# Designing a minibinder against an Anaerolineae peptidase

The target is a peptidase from an Anaerolineae bacterium, possibly a single domain of it.

Target sequence: MTQAICCCNREGLVLASDSLMLRELDGGRVERLTVRTLFALGPRAVVLTAGAPVGAEMVAQLAQWLQPRRLEDFEDLLALSRDFLAESYARHLRTGHGRHGAASENRHLYFILAGHEGRQPMPFAAVLLESEAGELPFKETRLGRVFTLPRRMVQEGHITRQIAEGVGLRELATSCRLALEHAAERNPEAIGGPFHVAMITQRGVEFLEGN

Starting binder: MSEKELDEFLDFFDDAEEDLIRLIELKKSGKSVEDSNINLDNLDKTFIKLIKKIPKMLNEVDPDDKKARKELLYLYKQLKEAYKEFLKIKEESQ

Backbone model:
């Protein structure tokens, strides 16, 4: 299970995740993989996935499809992404992968789509798409200013206080990376680096690497 | 209430929250929560201890410190919601 953070201050959005994925192989062996779960979808939007391993390929394909379109309107990106991801997951479920040895882990699939509309000052949105047990259509929820996946209320409290104290977006992004590092220390079997962090402002998407 | 006392409370809450997350993930994966190394009765007692501690902490905080009071009331609400989710898992496993 990927640990993810999504939060917002008046400057912009931060999305952060670990990169550890556990894949069950034939014979019950577990393989540790480093997997990219956070991608730019356009000039001021990103997608993050957590849960089922199939999500990583789905968001990579989504980004490959949408990046050349250079879409600025977040609601247009959301609508296209929703349809693409639902179609892709429906194909995955139909091909019998749901009966495969990873079926239980593949049934919890999450995406966070987040962005800034290019025409409006400071309009930030983050939307969670989720499926438990292979359900479609995805359950769709607009996220508040601080969200963790899985939910970690102590971590959300720390981040909320930093936002209330008025820390800048880069400091907030660093705090999110530290929160992921702390979570990995408590559960190294399920959470591990590298930790990927994206900041979204009206100027665009910036990915922090290792710092 | 001291900063050390608050930090110890938050560590205890964080540990209970980690155990709850592990139980939720096992249930979502279709696996038995009994396959965990988590003692459900001990976790129940831990949640109860945490829930009982918030009112004591509220009595110790400066009545004029409205930010500290608001934060403790928020934690109390979140802790009770976490406990309700835990109780659903415990009841279904029995």
């Amino acid at each position: 299970m990927t640990q993810a953070i999504c939060c917002c201050n008046r400057e912009g959005l931060v999305l952060a995740s670990d990169s550890l994925m556990l894949r069950e192989l034939d014979g019950g062996r577990v393989e540790r993989l480093t997997v990219r779960t956070l991608f730019a979808l356009g000039p001021r939007a990103v997608v993050l996935t957590a849960g089922a391993p199939v999500g990583a390929e789905m968001v990579a394909q989504l980004a490959q499809w949408l990046q050349p379109r250079r879409l600025e309107d977040f609601e247009d990106l959301l609508a296209l992404s929703r349809d693409f991801l639902a179609e892709s997951y429906a194909r995955h479920l139909r091909t019998g992968h749901g009966r495969h040895g990873a079926a239980s882990e593949n049934r919890h699939l999450y995406f966070i789509l987040a962005g800034h509309e290019g025409r409006q000052p400071m309009p930030f949105a983050a939307v969670l798409l989720e499926s438990e047990a292979g359900e479609l259509p995805f359950k769709e929820t607009r996220l508040g200013r601080v969200f963790t996946l899985p939910r970690r209320m102590v971590q959300e409290g720390h981040i909320t206080r930093q936002i209330a104290e008025g820390v800048g977006l880069r400091e907030l992004a660093t705090s999110c990376r530290l929160a992921l590092e702390h979570a990995a220390e408590r559960n190294p079997e399920a959470i591990g680096g590298p930790f990927h962090v994206a900041m979204i402002t009206q100027r665009g998407v910036e990915f922090l690497e290792g710092n | 209430m001291s900063e050390k006392e608050l930090d110890e409370f938050l560590d205890f809450f964080d540990d209970a929250e980690e155990d709850l997350i592990r139980l939720i993930e096992l249930k979502k994966s279709g696996k038995s929560v009994e396959d965990s190394n988590i003692n459900l009765d001990n976790l129940d007692k831990t949640f109860i201890k945490l829930i009982k501690k918030i009112p004591k902490m509220l009595n110790e905080v400066d009545p004029d410190d409205k930010k500290a009071r608001k934060e403790l009331l928020y934690l109390y609400k979140q802790l009770k919601e976490a406990y309700k989710e835990f109780l659903k898992i415990k009841e279904e496993s029995q």

Every structure and outcome here is a computed prediction, with no affinity measurement behind it.

## Helices 1 and 3 and the target's arginines

Problem: What do D11Q in helix 1 and E71D in helix 3 do to the starting binder?

Solution: The pair is predicted to be neutral, so the start remains the baseline. Gln11 gives up a faint contact with target Arg186, while the backbone of binder Asp14 gains a hydrogen bond to that arginine. The shorter Asp71 loses the salt bridge to target Arg161 but keeps its negative charge, which may soften the loss.

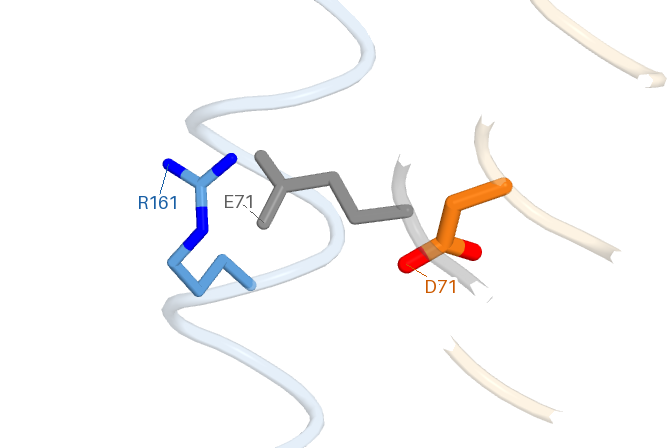
E71D beside target Arg161, with the old side chain gray, the new one orange and target residues blue. In every panel, a dashed line is a polar contact in that particular model; some don't hold up in repeat predictions, and the text doesn't count them.

Problem: How does the binder respond to R22K in helix 1?

Solution: The modelled interaction gets stronger, and this mutant becomes the baseline. Arg22 only grazed target Arg186 and Asn187, whereas Lys22 rests against Asn187. Both are positive, but the slimmer lysine may fit more easily beside a target arginine.

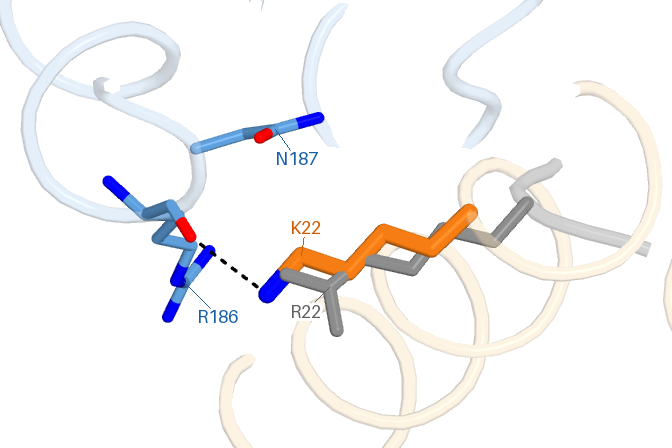
R22K with target Arg186 and Asn187.

Problem: What follows from combining E71K and Q78E in helix 3?

Solution: Predicted binding weakens sharply, and the baseline stands. Glu71 paired with target Arg161 and Gln78 lay against target Met153, but the mutant cannot be placed reliably. A lysine facing arginine and a new charge beside methionine are both plausible causes.

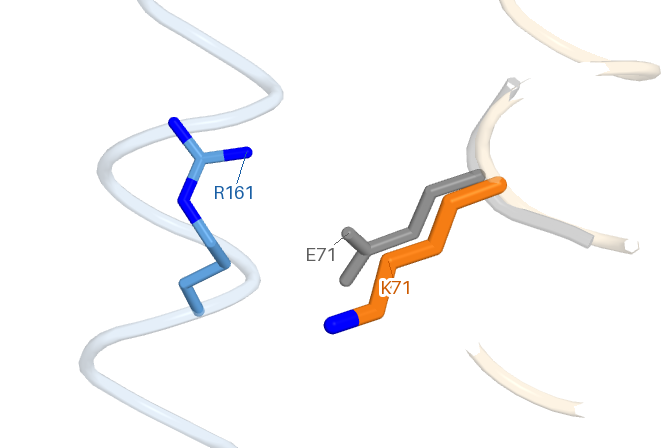
E71K near target Arg161, with the mutant laid onto the earlier design's pose.

## Helix 1 along the target's Pro150 to Val154 stretch

Problem: How do E17Y and S29T fare together?

Solution: They are predicted to be strongly deleterious and are dropped. No dependable binding arrangement emerges. Glu17 lay along target Arg152 and Met153 and accepted a hydrogen bond from the Met153 backbone, which a bulky tyrosine may be unable to copy. Ser29 only brushed target Ser104, so position 17 is the likelier, though unproven, cause.

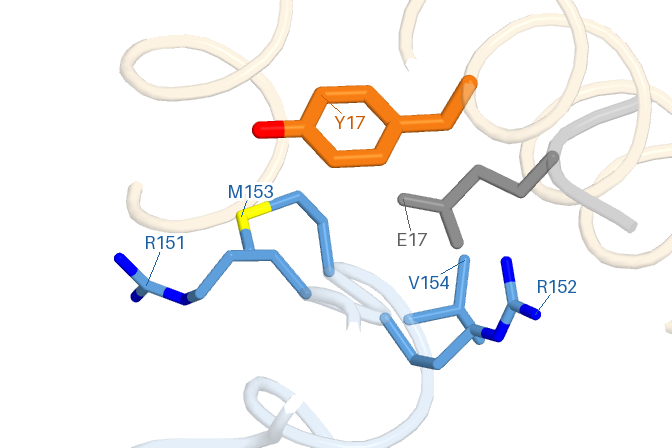
E17Y with target Arg151, Arg152, Met153 and Val154.

Problem: What happens with L10Q and F13W, a helical turn apart?

Solution: The modelled interaction gets much weaker, and neither is kept. Leu10 and Phe13 both covered target Val154, whereas the mutant's position is uncertain. Glutamine brings polarity to this greasy patch and tryptophan adds bulk, so either could spoil the fit.

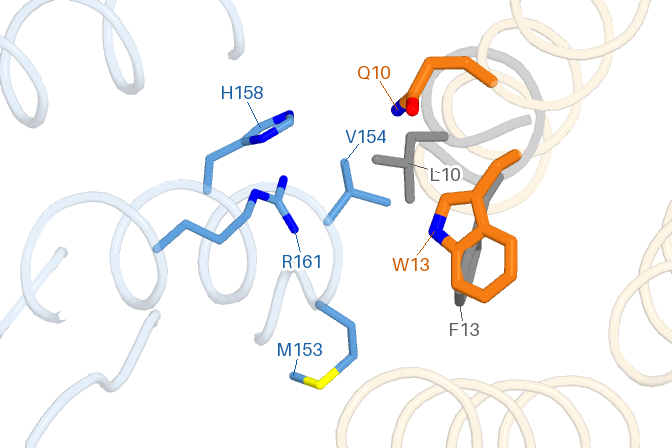
L10Q and F13W laid onto the earlier design's pose, with target Met153, Val154, His158 and Arg161.

Problem: What is the effect of I21Y in helix 1 together with E71D?

Solution: A large loss in predicted binding leaves the baseline in place. Ile21 nestled against target Pro150 and Arg152, and Glu71 paired with target Arg161; the mutant has no trustworthy placement. Since E71D was tolerated alongside D11Q, suspicion falls on the larger Tyr21.

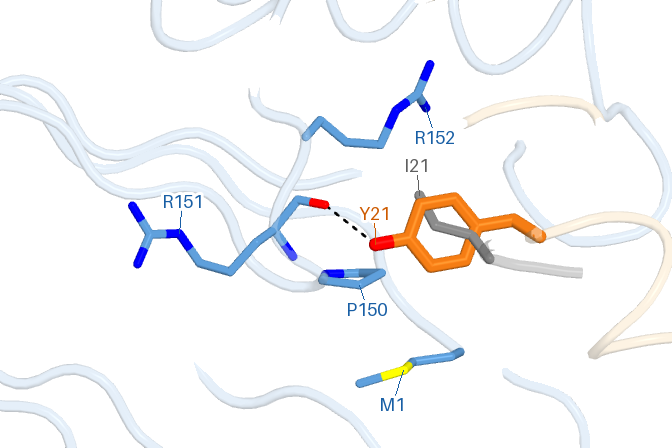
I21Y with target Met1, Pro150, Arg151 and Arg152.

## Helix 3 and the middle of helix 1

Problem: Does E81I in helix 3 change the prediction?

Solution: The modelled interaction is essentially unchanged, and the mutation is not adopted. Neither side chain steadily touches the target. Elsewhere, binder Phe13 gains contact with target Met153 and binder Lys67 with target Ala164 and Glu165, while binder Lys22 and Glu25 lose target Asn187 and Met1, respectively.

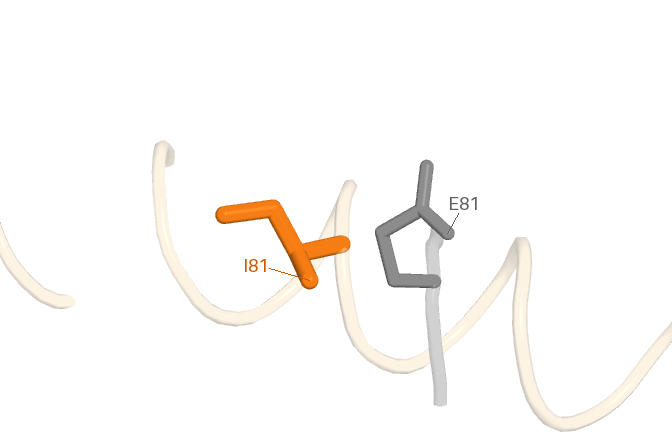
E81I, with no target residue near enough to be drawn.

Problem: What comes of E17R and E18R, neighbours in helix 1?

Solution: This mutant is predicted to be highly deleterious and is discarded. It finds no convincing placement. Glu17 held the target's Met153 backbone, while Glu18 formed a salt bridge with target Arg152, lay against Arg186 and hydrogen-bonded to Asn187. Reversing both charges probably sets up repulsion from these arginines.

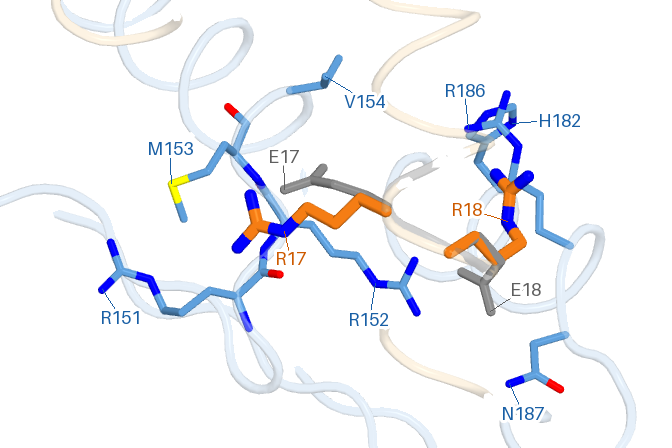
E17R and E18R laid onto the earlier design's pose, with target residues including Arg152, Met153, Arg186 and Asn187.

Problem: How does L75Y in helix 3 compare with the baseline?

Solution: The modelled interaction gets much stronger, giving a new baseline. Leu75 had no lasting target contact, but Tyr75 lies against target Gly157. Binder Tyr74 now also touches Gly157 and hydrogen-bonds to the target's Met153 backbone. Glycine has no side chain, so it probably leaves room for flat rings to settle on the target helix.

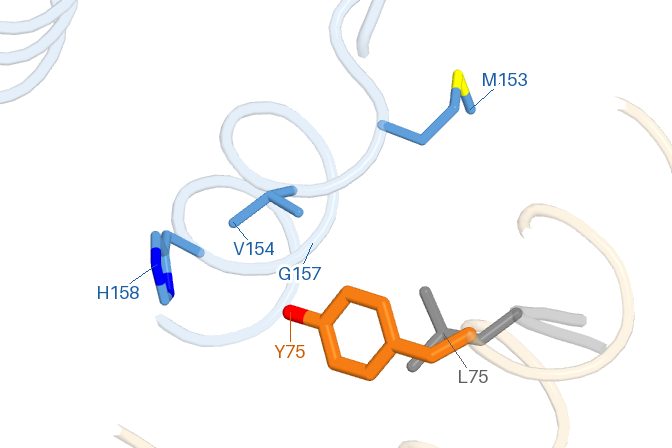
L75Y with target Met153, Val154, Gly157 and His158.

Problem: Where do F13M and E18D in helix 1 take the design?

Solution: Predicted binding gets weaker, so both are set aside. Met13 keeps target Val154 and adds Met153. Asp18 forms salt bridges with target Arg152 and Arg186 but loses the hydrogen bond to Asn187. Binder Asp14 also loses its bonds to target His182 and Arg186, and binder Glu17 its bond to the Val154 backbone. These losses may outweigh the gains, which include new helix 3 contacts, but neither mutation can be blamed alone.

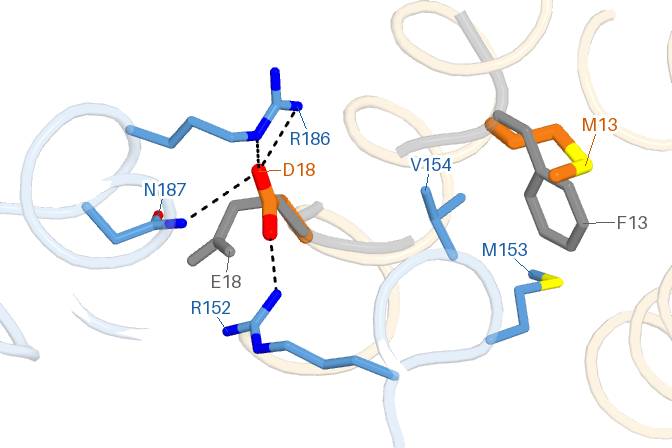
F13M and E18D with target Arg152, Met153, Val154, Arg186 and Asn187.

Problem: What does Y74L do in helix 3?

Solution: On its own it is predicted to be severely deleterious, and Tyr74 stays. Leucine loses both the hydrogen bond to the target's Met153 backbone and the contact with Gly157. Farther off, the backbone of binder Lys28 releases target His108. The site appears to need tyrosine's reach, ring or hydroxyl, beyond mere hydrophobicity.

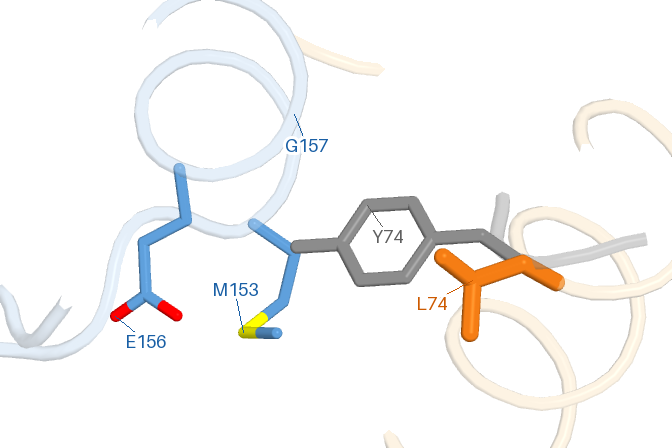
Y74L with target Met153, Glu156 and Gly157.

Problem: What results from E17V with I21Y in helix 1?

Solution: The modelled interaction becomes far weaker, and the baseline holds. The mutant's placement is unresolved. Valine cannot reproduce the hydrogen bonds from Glu17 to the backbone of target Met153 and Val154. Tyrosine may also crowd the spot Ile21 filled among target Met1, Pro150 and Arg152.

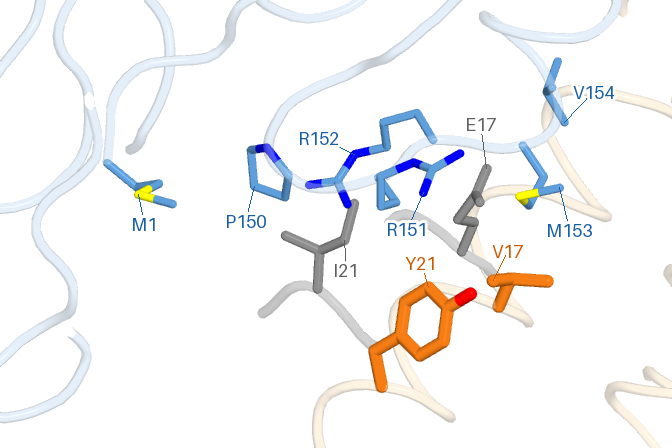
E17V and I21Y with target Met1 and Pro150 through Val154.

Problem: And what about E17I alone?

Solution: It is predicted to be strongly deleterious and is not kept. Changing this position alone leaves the binder without a reliable placement. Isoleucine offers nonpolar surface but cannot accept hydrogen bonds from the target's Met153 and Val154 backbone. Tyrosine, arginine and valine also lack the carboxylate, which suggests that this group anchors the helix.

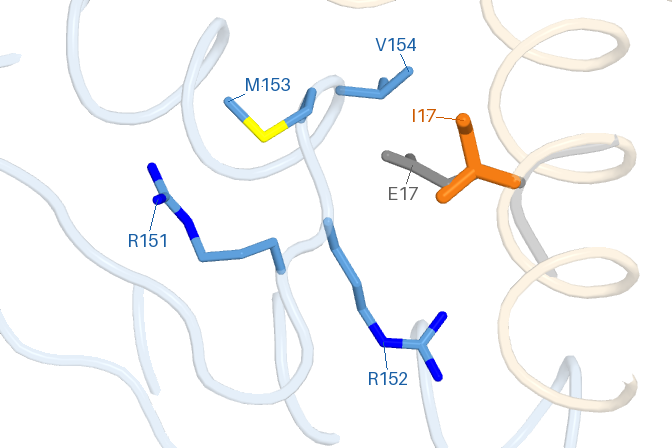
E17I laid onto the earlier design's pose, with target Arg151 through Val154.

## Sites around the target's Arg161, Arg186 and Glu132

Problem: How does E71Q in helix 3 affect the binder?

Solution: The modelled interaction gets weaker, so Glu71 is retained. Glutamine still touches target Arg161 but cannot form the salt bridge. Binder Tyr75 gains a hydrogen bond to Arg161, while binder Ile21 and Glu25 lose target Met1. With the shape nearly preserved, the missing charge is the likely cause.

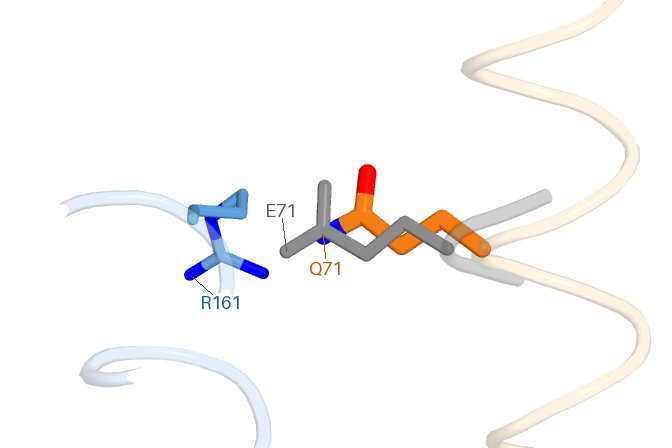
E71Q with target Arg161.

Problem: What do D14E in helix 1 and E85M in helix 3 produce?

Solution: The pair is predicted to be beneficial, and both enter the baseline. Glu14 keeps aspartate's contacts with target Val154, His182 and Arg186 and adds a hydrogen bond to Gln155, plausibly through its extra length. Binder Lys28 gains a salt bridge to target Glu132, though binder Glu17 and Ile21 shed some contacts. Position 85 has no steady target contact either way, but a contribution from it cannot be excluded.

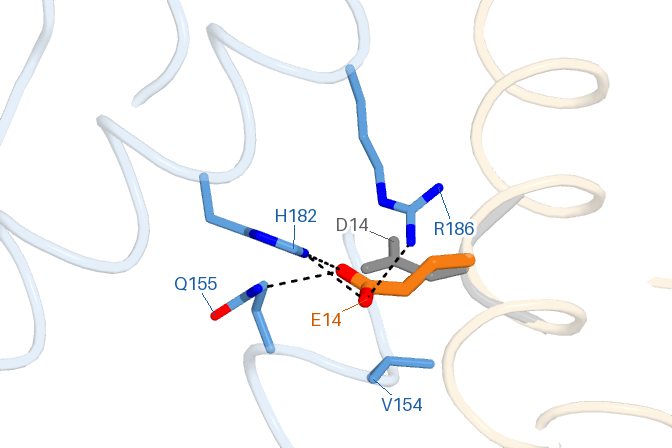
D14E with target Val154, Gln155, His182 and Arg186.

Problem: What is the outcome of E71M?

Solution: A weaker modelled interaction means that Glu71 stays. Methionine leans on target Arg161 without a salt bridge. Binder Phe13 and Glu17 gain contact with target Met153, but binder Tyr74 loses its hydrogen bond there and Lys28 its bridge to target Glu132. As with glutamine, contact seems a poor substitute for negative charge.

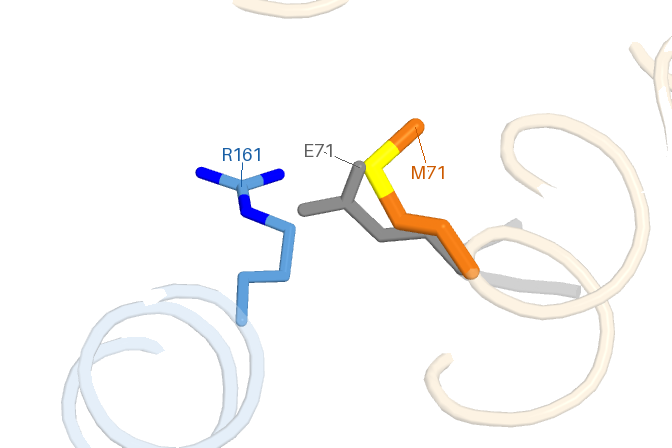
E71M with target Arg161.

Problem: How does K28R in helix 1 perform?

Solution: It is predicted to be neutral, and the baseline keeps lysine. Arginine preserves the contact with target His108 and the salt bridge to Glu132, while hydrogen bonds to His108 and Tyr110 disappear. A long, positive side chain may be the main requirement.

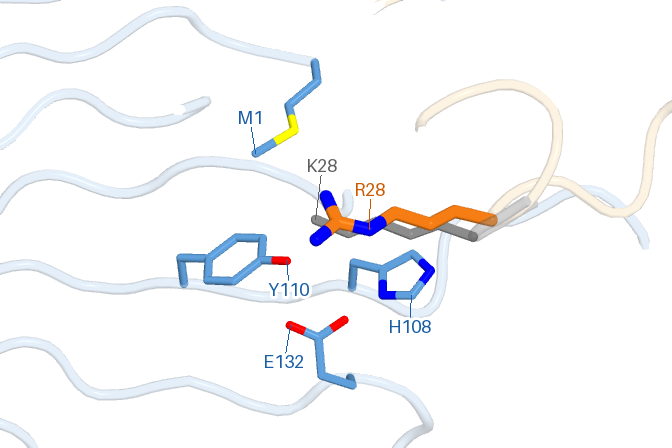
K28R with target Met1, His108, Tyr110 and Glu132.

Problem: What happens when K28R is joined by Q78N in helix 3?

Solution: Predicted binding weakens, and neither is carried forward. Arg28 keeps its contacts with target His108, Tyr110 and Glu132, apart from its backbone's hydrogen bond to His108. Asn78 still touches target Met153. Because K28R alone was neutral, the shorter Asn78 is the likelier cause, although the contacts do not show why.

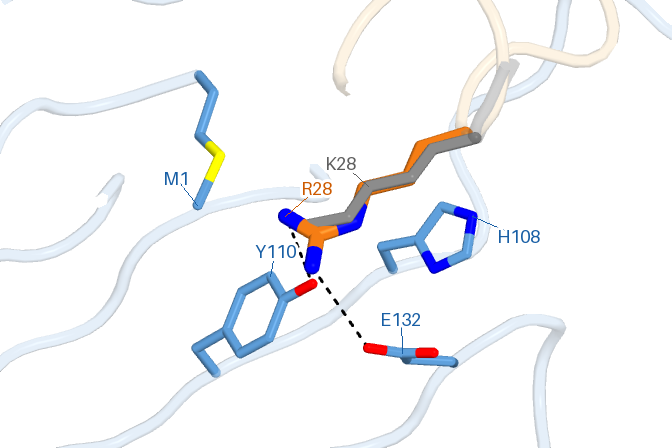
K28R in the double mutant, with target Met1, His108, Tyr110 and Glu132.

## What this target wants from a binder

The best design carries D14E, R22K, L75Y and E85M. It is predicted to bind far more strongly than the start, with a confidently modelled interface.

Final binder: MSEKELDEFLDFFEDAEEDLIKLIELKKSGKSVEDSNINLDNLDKTFIKLIKKIPKMLNEVDPDDKKARKELLYYYKQLKEAYKMFLKIKEESQ

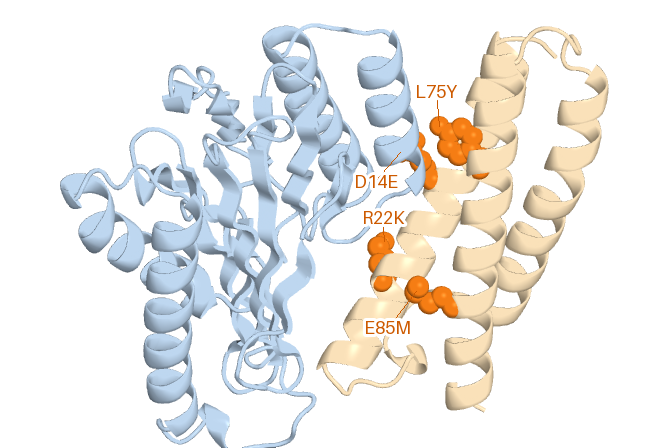
The final complex, with the target pale blue, the binder pale orange and side chains that differ from the start as orange spheres.

The predictions favor an acidic helix 1 facing the target's arginines. Binder Asp11, Glu14 and Asp15 pair with target Arg186, Glu18 pairs with Arg152, and Glu17 holds the Met153 backbone. Nonpolar Leu10 and Phe13 cover target Val154, and compact Ile21 fits against Pro150. Lysine is preferred to arginine at binder position 22, while either serves at 28, opposite target Glu132.

On helix 3, they favor tyrosines at 74 and 75 over target Gly157, a negative charge at 71 near Arg161, and probably glutamine at 78 against Met153.

The clearest changes to avoid are replacing Glu17, trading Tyr74 for leucine and neutralizing Glu71. Positive charge at 18 or 71, tyrosine at 21, and L10Q with F13W also look unfavorable, though these were seen only in double mutants.